Side-chain changes in a nanobody directed at a BACON domain-containing protein

The surface covered by the binder consisted mainly of β-strands, together with a short stretch of loop, on a BACON domain-containing protein from a Bacteroidota bacterium. The binder was a nanobody (VHH) of 117 residues.

Target sequence: MLKQTFLLILVILSLSACEKNDDKHVKYLVTDSESGFNVTYRNSSGATVSEEITVASTEDEWTYTYKAEKGDIVYVSAIYKDINSKIKVAILINGKVYKQASSKYDTINFVTVSGTIAY

Starting binder sequence: QVQLQESGGGLVQPGGSLRLSCAASGSDDGISVRGWYRQAPGKQREPVAISINGFFIKYAEPVKGRFTISRDNAQNKVYLQMNSLKPEDTAVYYCWLFPIDTDEFSWGQGTQVTVSS

Structure prediction before any mutation:
Amino acid sequence: MLKQTFLLILVILSLSACEKNDDKHVKYLVTDSESGFNVTYRNSSGATVSEEITVASTEDEWTYTYKAEKGDIVYVSAIYKDINSKIKVAILINGKVYKQASSKYDTINFVTVSGTIAY
Amino acid sequence: QVQLQESGGGLVQPGGSLRLSCAASGSDDGISVRGWYRQAPGKQREPVAISINGFFIKYAEPVKGRFTISRDNAQNKVYLQMNSLKPEDTAVYYCWLFPIDTDEFSWGQGTQVTVSS
């Protein structure tokens, strides 16, 4: 009984060390824009990066994908010129929407989503 | 929740300078989107300056070269240095904050800036 319990604990620890579900594939997504925007985000190296994006049609998408870890901070902001612009910003983790937001007319000229990867 | 308090507004002549301050309580460990908006009488609120993580900054075209956003992380403050002020800069100035780990966008109550000719 004690030997089986000890063996089960060792097997559990080994299985935990070998599990692949700790991989966190982060995807930033900016969609639905009719005009250009600045995108500012945390990149794969943990640095903040800013890019000016040209948009030819509302079906254009901007994406950035990288592998992150539990506890990492993720963020993306889209900053647009026309306060009445339509824009949608999302963060996906392992293919699932973690956070998303859309532009609000009349007050703010940016959309930001951010958070800490909890699992 | 983060609470914001603006200060430093007032009456100034054209060509003068003011420094706005925004103190935040209950924030935050360094990564945040912060900024300033303004609303002139009879007009919609408009963006003035956006600071992302303190290193990436964008200004509205009418204020480029005249206004500078900065931050003091030790005191949890954001500043707006306003130089070469014009009558068109007359507005209520609001600071705002979007902290990491929350979905809540915070606004201050505003501080009046009046540039009289």

All structures and outcomes were computed, and none was confirmed by experiment. A script chose the changes and applied each set to the incumbent, the best design up to that point. Numbering is sequential along each chain and follows no antibody scheme. Residues belong to the binder unless marked as the target's.

1. The first trial introduced p.Val33Asp + p.Ile52Leu, in CDR1 and CDR2 respectively. The starting design had no reliable placement on the target, so the old residues had no assignable contacts. The variant ranked better and became the incumbent. Asp33 hydrogen-bonded to target Tyr75 and Thr112, while Leu52 lay against target Ile79 and Phe110. A carboxylate suits two hydroxyl donors and leucine suits a nonpolar patch, so either change may have helped.

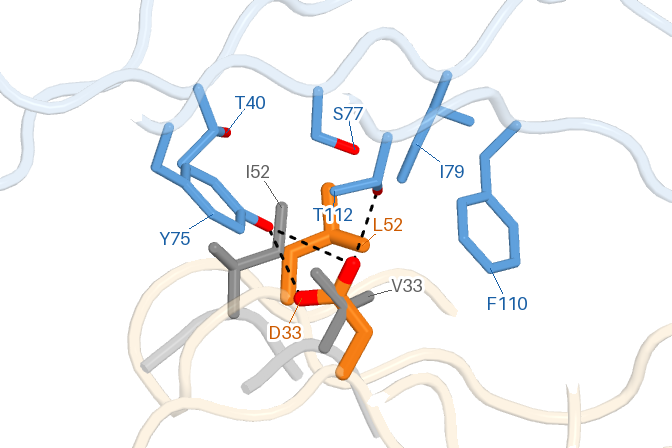
Changes p.Val33Asp + p.Ile52Leu (old side chains gray, new orange) with target Tyr75, Ile79, Phe110 and Thr112 (blue). In every panel, a dashed line is a polar contact in that particular model; the text counts only contacts that most of the models share.

2. In p.Ile31Arg + p.Pro99Asn + p.Phe105Gln, the main contact belonged to CDR3 Phe105, which rested on target Ile108 and Phe110. Ile31 had only grazed target Arg42 and Ile73, and Pro99 target Ser114. The result was a large predicted loss, and the changes were dropped. The variant could not be placed with confidence. Removing nonpolar cover from the target loop was a plausible cause, although the effects were not separable.

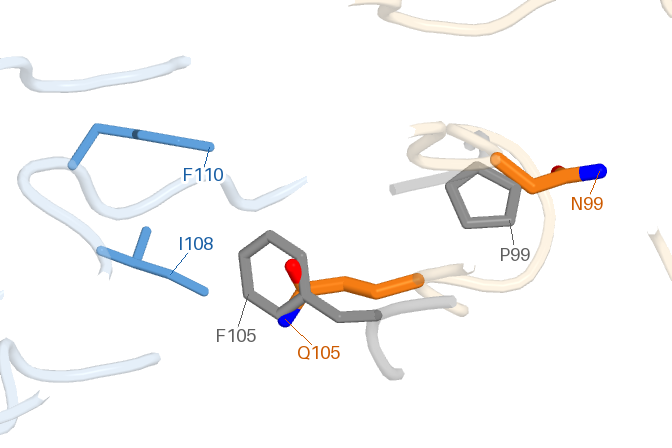
Changes p.Pro99Asn + p.Phe105Gln with target Ile108 and Phe110.

3. The single change p.Ile100Phe altered a CDR3 residue lying on target Ile73, Ser114 and Gly115. It gave a better predicted binder and was carried forward. Phe100 met the same residues, perhaps fitting them better in this setting. Asp101 gained a salt bridge to target Lys99 and a backbone hydrogen bond to target Ser114, and framework Pro47 reached target Asn109. Hydrogen bonds to the backbone of target Thr107 and Thr116 disappeared.

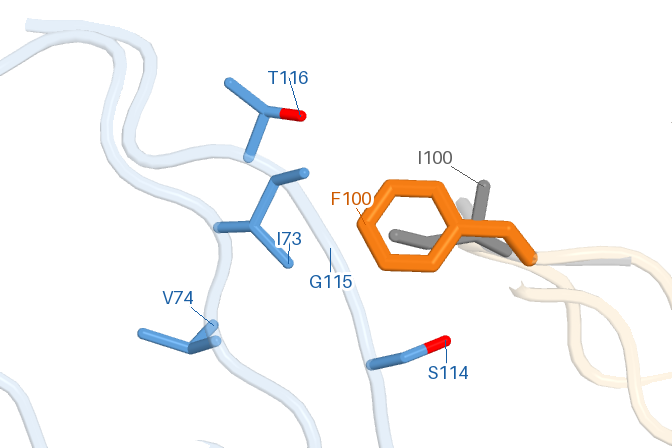
Change p.Ile100Phe with target Ile73, Ser114 and Gly115.

4. Next came p.Phe55His + p.Phe100Leu + p.Phe105Leu. Phe55 in CDR2 had touched target Thr48 and Val49, Phe100 the patch around target Ile73, and Phe105 target Ile108 and Phe110. This design ranked worse, so the incumbent stayed. Leu100 kept the same partners, but His55 lost target Val49 and Leu105 lost target Phe110. The combined thinning of nonpolar contact may have mattered, without implying that any one ring was required.

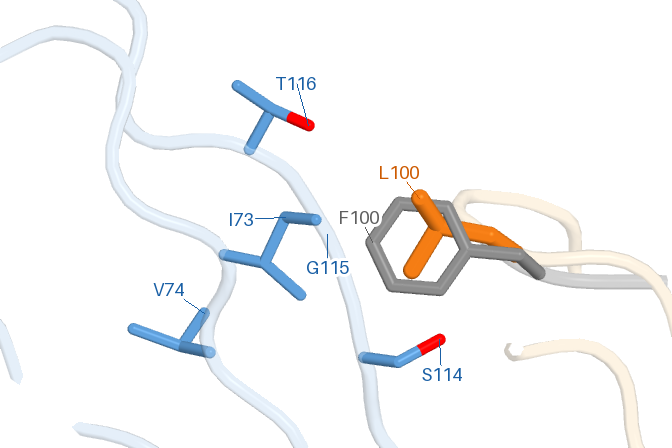
Change p.Phe100Leu with target Ile73, Ser114 and Gly115.

5. This trial combined p.Ile31Asn + p.Asn53Leu + p.Phe55Leu + p.Lys58Phe. Ile31 had made only marginal contact, Asn53 had hydrogen-bonded to target Thr48 and touched target Tyr75, Phe55 had met target Thr48 and Val49, and Lys58 target Ile79. The set was expected to enhance affinity and was retained. Phe58 covered target Asn38 and Ile79, Leu53 stayed on target Tyr75, Leu55 kept target Thr48, and Asn31 had no stable partner. Phe56 moved from target Asn38 and Ile79 to target Thr48 and Val49. Nonpolar side chains at 53 and 58 probably suited the tyrosine ring and isoleucine beneath them.

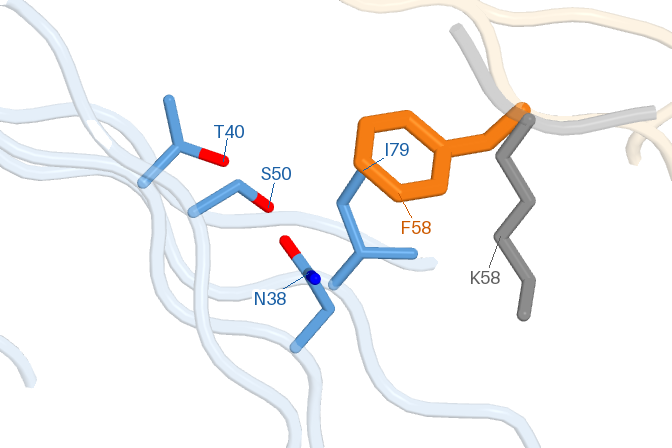
Change p.Lys58Phe with target Asn38, Thr40, Ser50 and Ile79.

6. The changes were p.Arg34Val + p.Asp101Gly + p.Phe105Leu. Arg34 had no consistent contact, Asp101 held the salt bridge to target Lys99, and Phe105 lay on target Ile108 and Phe110. A predicted gain made this the incumbent. Gly101 formed backbone hydrogen bonds to target Lys99 and Ser114, Leu105 kept only target Ile108, and Val34 remained off the interface. Framework Tyr37 gained a hydrogen bond to target Asn109. The salt bridge was thus dispensable here, possibly because glycine let the backbone settle against the target.

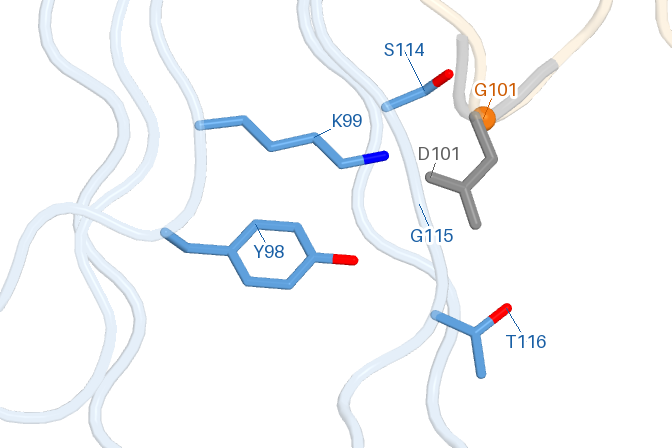
Change p.Asp101Gly with target Lys99, Ser114 and Gly115.

7. Three phenylalanines were replaced in p.Phe56Tyr + p.Phe58Leu + p.Phe100Tyr. Phe56 had spanned target Thr40 and Thr48 to Ser50, Phe58 target Asn38 and Ile79, and Phe100 target Ile73, Tyr75, Ser114 and Gly115. The variant was a much poorer predicted binder and was discarded. Tyr56 relocated to target Asn38 and Ile79 and hydrogen-bonded to target Glu52, Leu58 made only glancing contact, and Tyr100 lost target Ser114 and Gly115. The added hydroxyls may have fitted poorly where the plain rings had sat.

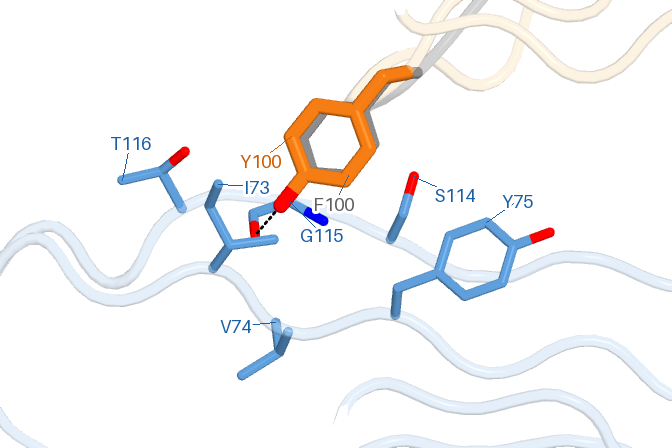
Change p.Phe100Tyr with target Ile73, Tyr75, Ser114 and Gly115.

8. Before p.Leu52Ile + p.Leu55Lys + p.Phe98Tyr, Leu52 contacted target Thr40, Ser77 and Ile79, Leu55 target Thr48, and CDR3 Phe98 target Thr112. The combination ranked far worse and was not kept. Ile52 exchanged target Ser77 for Tyr75, Lys55 scarcely reached target Thr48, and Tyr98 added target Phe110 and a hydrogen bond to the backbone of target Thr112. Altered branching at 52 or charge at 55 may have been costly, but the contacts did not explain so large a drop.

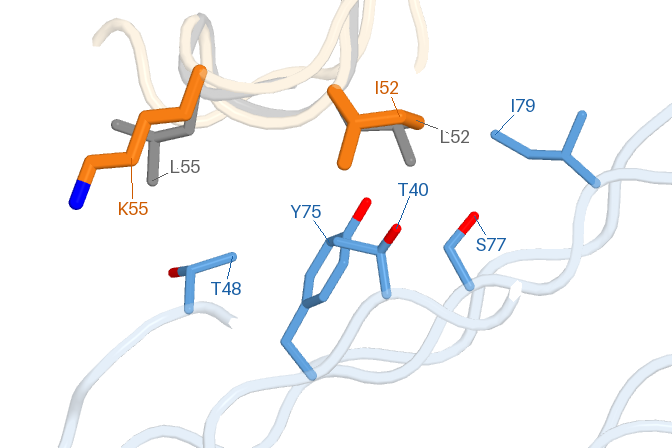
Changes p.Leu52Ile + p.Leu55Lys with target Thr40, Thr48, Ser77 and Ile79.

9. The set p.Leu53Tyr + p.Phe56Tyr + p.Phe58Ser was confined to CDR2. Leu53 had rested on target Tyr75, Phe56 on target Thr40 and Thr48 to Ser50, and Phe58 on target Asn38 and Ile79. It was expected to reduce affinity, and the incumbent stood. Tyr53 added target Ile73, but Tyr56 kept only target Thr40 and Ser50, and Ser58 had no lasting contact. Serine was probably too short and polar to cover target Ile79.

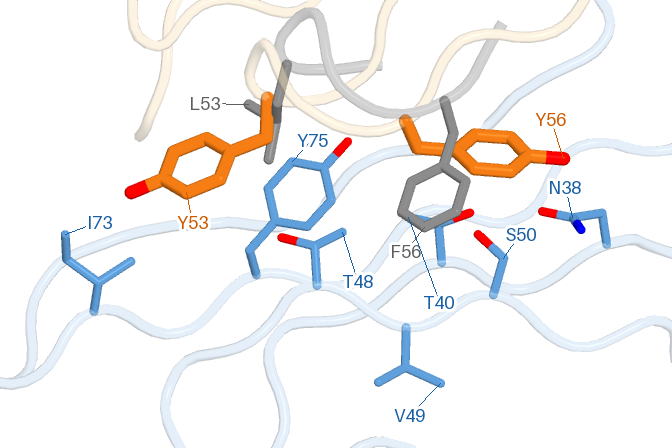
Changes p.Leu53Tyr + p.Phe56Tyr with target Thr40, Ser50, Ile73 and Tyr75.

10. This trial applied p.Leu52Asn + p.Phe98Val + p.Phe100Asn + p.Leu105Phe. The old residues' partners included target Ile79, Thr112, Ile73 and Ile108, respectively. A large predicted loss followed, leaving the incumbent in place. No dependable binding geometry emerged. Putting polar amides at two positions that had faced target isoleucines was a likely contributor, since burying an amide without hydrogen-bond partners is unfavorable.

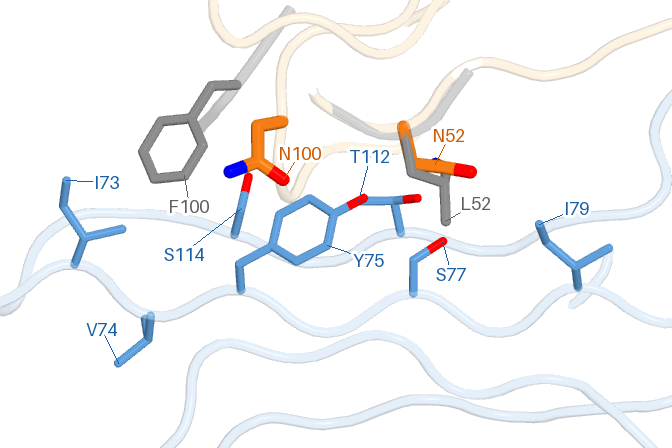
Changes p.Leu52Asn + p.Phe100Asn, laid onto the earlier design's pose, with target Ile73, Tyr75, Ser77 and Ile79.

11. The next variant carried p.Asp33Asn + p.Phe56Ile + p.Phe98Leu + p.Gly101Ser. Asp33 had bridged target Tyr75 and Thr112, Phe56 had covered the strand around target Val49, Phe98 had touched target Thr112, and Gly101 had bonded to target Lys99 and Ser114. It ranked far worse and was set aside. Leu98 kept its partner, but Asn33 bonded only to target Tyr75, and Ile56, Ser101 and the unchanged Phe58 lost their contacts. Weakening in all three CDRs probably accounted for the result.

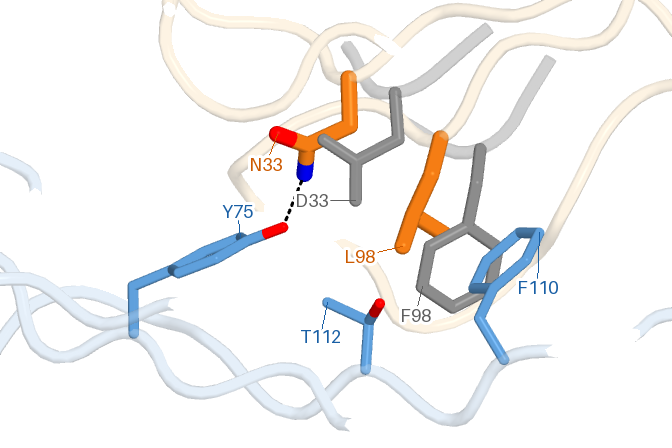
Changes p.Asp33Asn + p.Phe98Leu with target Tyr75, Phe110 and Thr112.

12. In p.Asp33Ser + p.Leu53Ile + p.Phe56Met + p.Gly101Lys, the same contacts of Asp33, Phe56 and Gly101 were involved, along with that of Leu53 to target Tyr75. The changes were expected to reduce affinity sharply and were not adopted. Ile53 and Met56 preserved their predecessors' partners. Ser33, however, lacked the bond to target Thr112, and Lys101 lost both backbone bonds and merely brushed target Lys99. Missing hydrogen bonds and neighboring positive charges were plausible causes.

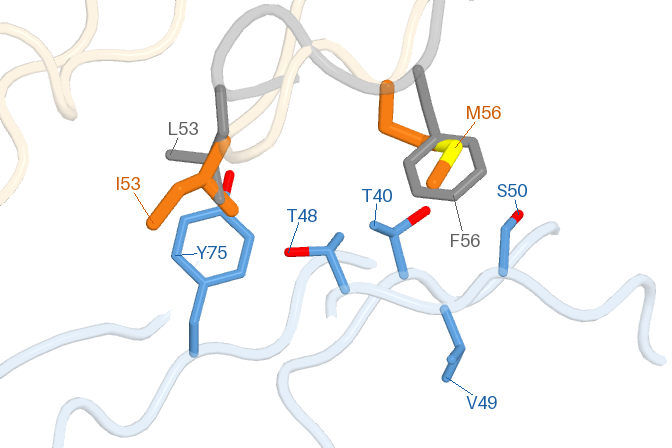
Changes p.Leu53Ile + p.Phe56Met with target Thr40, Thr48, Val49, Ser50 and Tyr75.

13. The changes p.Phe56Val + p.Phe100Val + p.Leu105Glu replaced residues lying around target Val49, around target Ile73 and on target Ile108, respectively. They produced a much poorer predicted binder, which was dropped. The nanobody shifted, leaving Val56 on target Asn38, Val100 on target Tyr75 and Glu105 without a stable partner. Asp33 lost its bond to target Thr112, and Tyr37 its bonds to target Asn109. A carboxylate facing the nonpolar target Ile108 may have helped displace the binder.

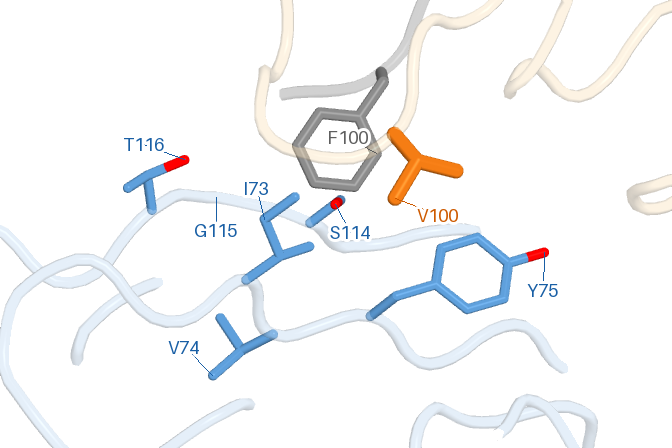
Change p.Phe100Val with target Ile73, Tyr75, Ser114 and Gly115.

14. A related set, p.Phe56Val + p.Phe58His + p.Leu105Glu, repeated two of those changes and replaced the ring on target Asn38 and Ile79. The predicted loss was large, and the incumbent remained. Val56 and His58 held no consistent contact, Glu105 hardly met target Ile108, and the same Asp33 and Tyr37 bonds disappeared. Because Phe100 was intact, the shared Val56 and Glu105 were the likelier causes in both trials, though neither was tested alone.

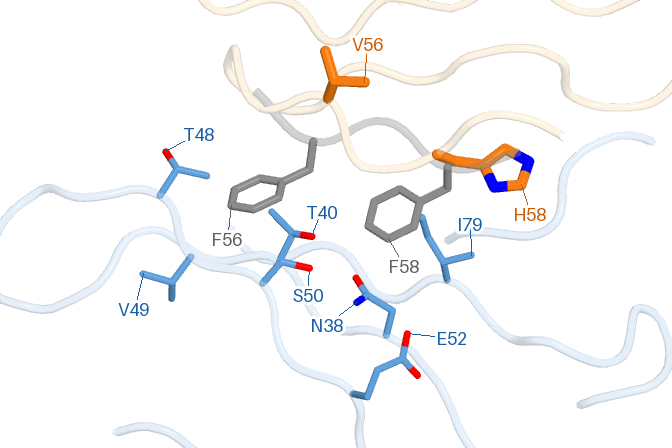
Changes p.Phe56Val + p.Phe58His with target Asn38, Thr40, Ser50 and Ile79.

15. The lone change p.Leu52Ser replaced the side chain seated on target Thr40, Ser77 and Ile79. It ranked far worse, so leucine was kept. Ser52 only skimmed target Thr40 and Tyr75, and Phe56 lost target Val49. This trial isolated position 52 and suggested that leucine's nonpolar bulk filled a space that serine could not.

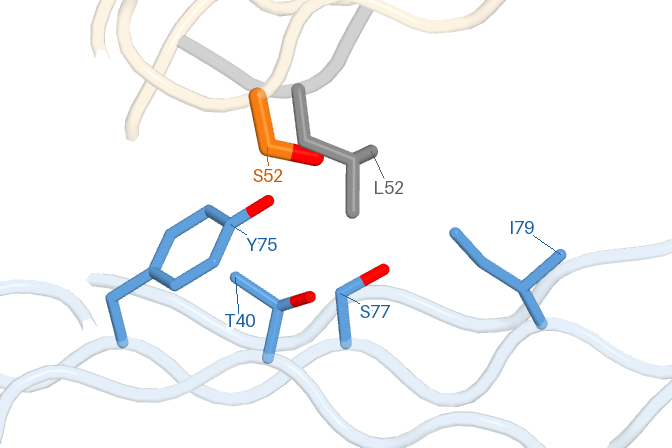
Change p.Leu52Ser with target Thr40, Tyr75, Ser77 and Ile79.

16. In p.Ser32Thr + p.Leu55Ala + p.Phe100Val, CDR1 Ser32 had lacked a stable partner, Leu55 had touched target Thr48, and Phe100 target Ile73, Tyr75, Ser114 and Gly115. The variant was a better predicted binder and became the incumbent. Thr32 stayed off the interface, Ala55 kept target Thr48, and Val100 lost only target Tyr75. Gln44 reached target Thr107, Leu53 added target Thr48, and Phe56 moved toward target Asn38. Smaller side chains may have let their neighbors settle, but no single change could be credited.

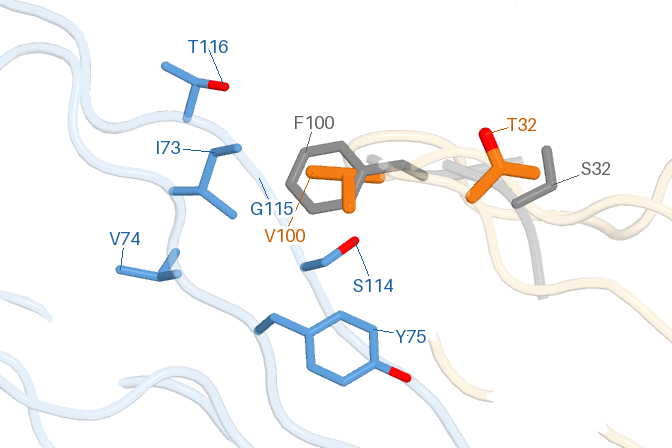
Changes p.Ser32Thr + p.Phe100Val with target Ile73, Tyr75, Ser114 and Gly115.

The best design overall was that of trial 16, which built on trials 1, 3, 5 and 6. It ranked far better than the start, and its interface was predicted with confidence.

Final binder sequence: QVQLQESGGGLVQPGGSLRLSCAASGSDDGNTDVGWYRQAPGKQREPVAISLLGAFIFYAEPVKGRFTISRDNAQNKVYLQMNSLKPEDTAVYYCWLFPVGTDELSWGQGTQVTVSS

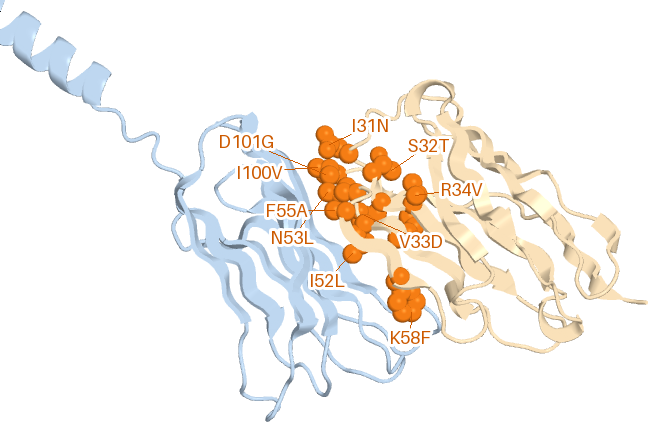
The whole final complex, with the target pale blue, the binder pale orange and side chains that differ from the start as orange spheres.

The predictions favored a largely nonpolar binding surface anchored by a few hydrogen bonds. The clearest preference was for leucine at 52, over target Thr40, Ser77 and Ile79. Combined changes also pointed to aspartate at 33, bridging target Tyr75 and Thr112, to phenylalanines at 56 and 58 near target Ile79, and to glycine at 101 for backbone bonds to target Lys99 and Ser114. Positions 55, 100 and 105 suited nonpolar side chains but did not need rings. In the final model, Ile50, Trp96, Phe98 and Leu105 gathered around target Phe110, Asp103 paired with target Lys99, and framework residues held the target loop from Thr107 to Asn109.

The predictions disfavored serine at 52 most directly. They also went against sets that replaced Asp33, Phe56, Phe58 or Phe98, put serine or lysine at 101, or brought polar or charged groups to 55, 100 or 105.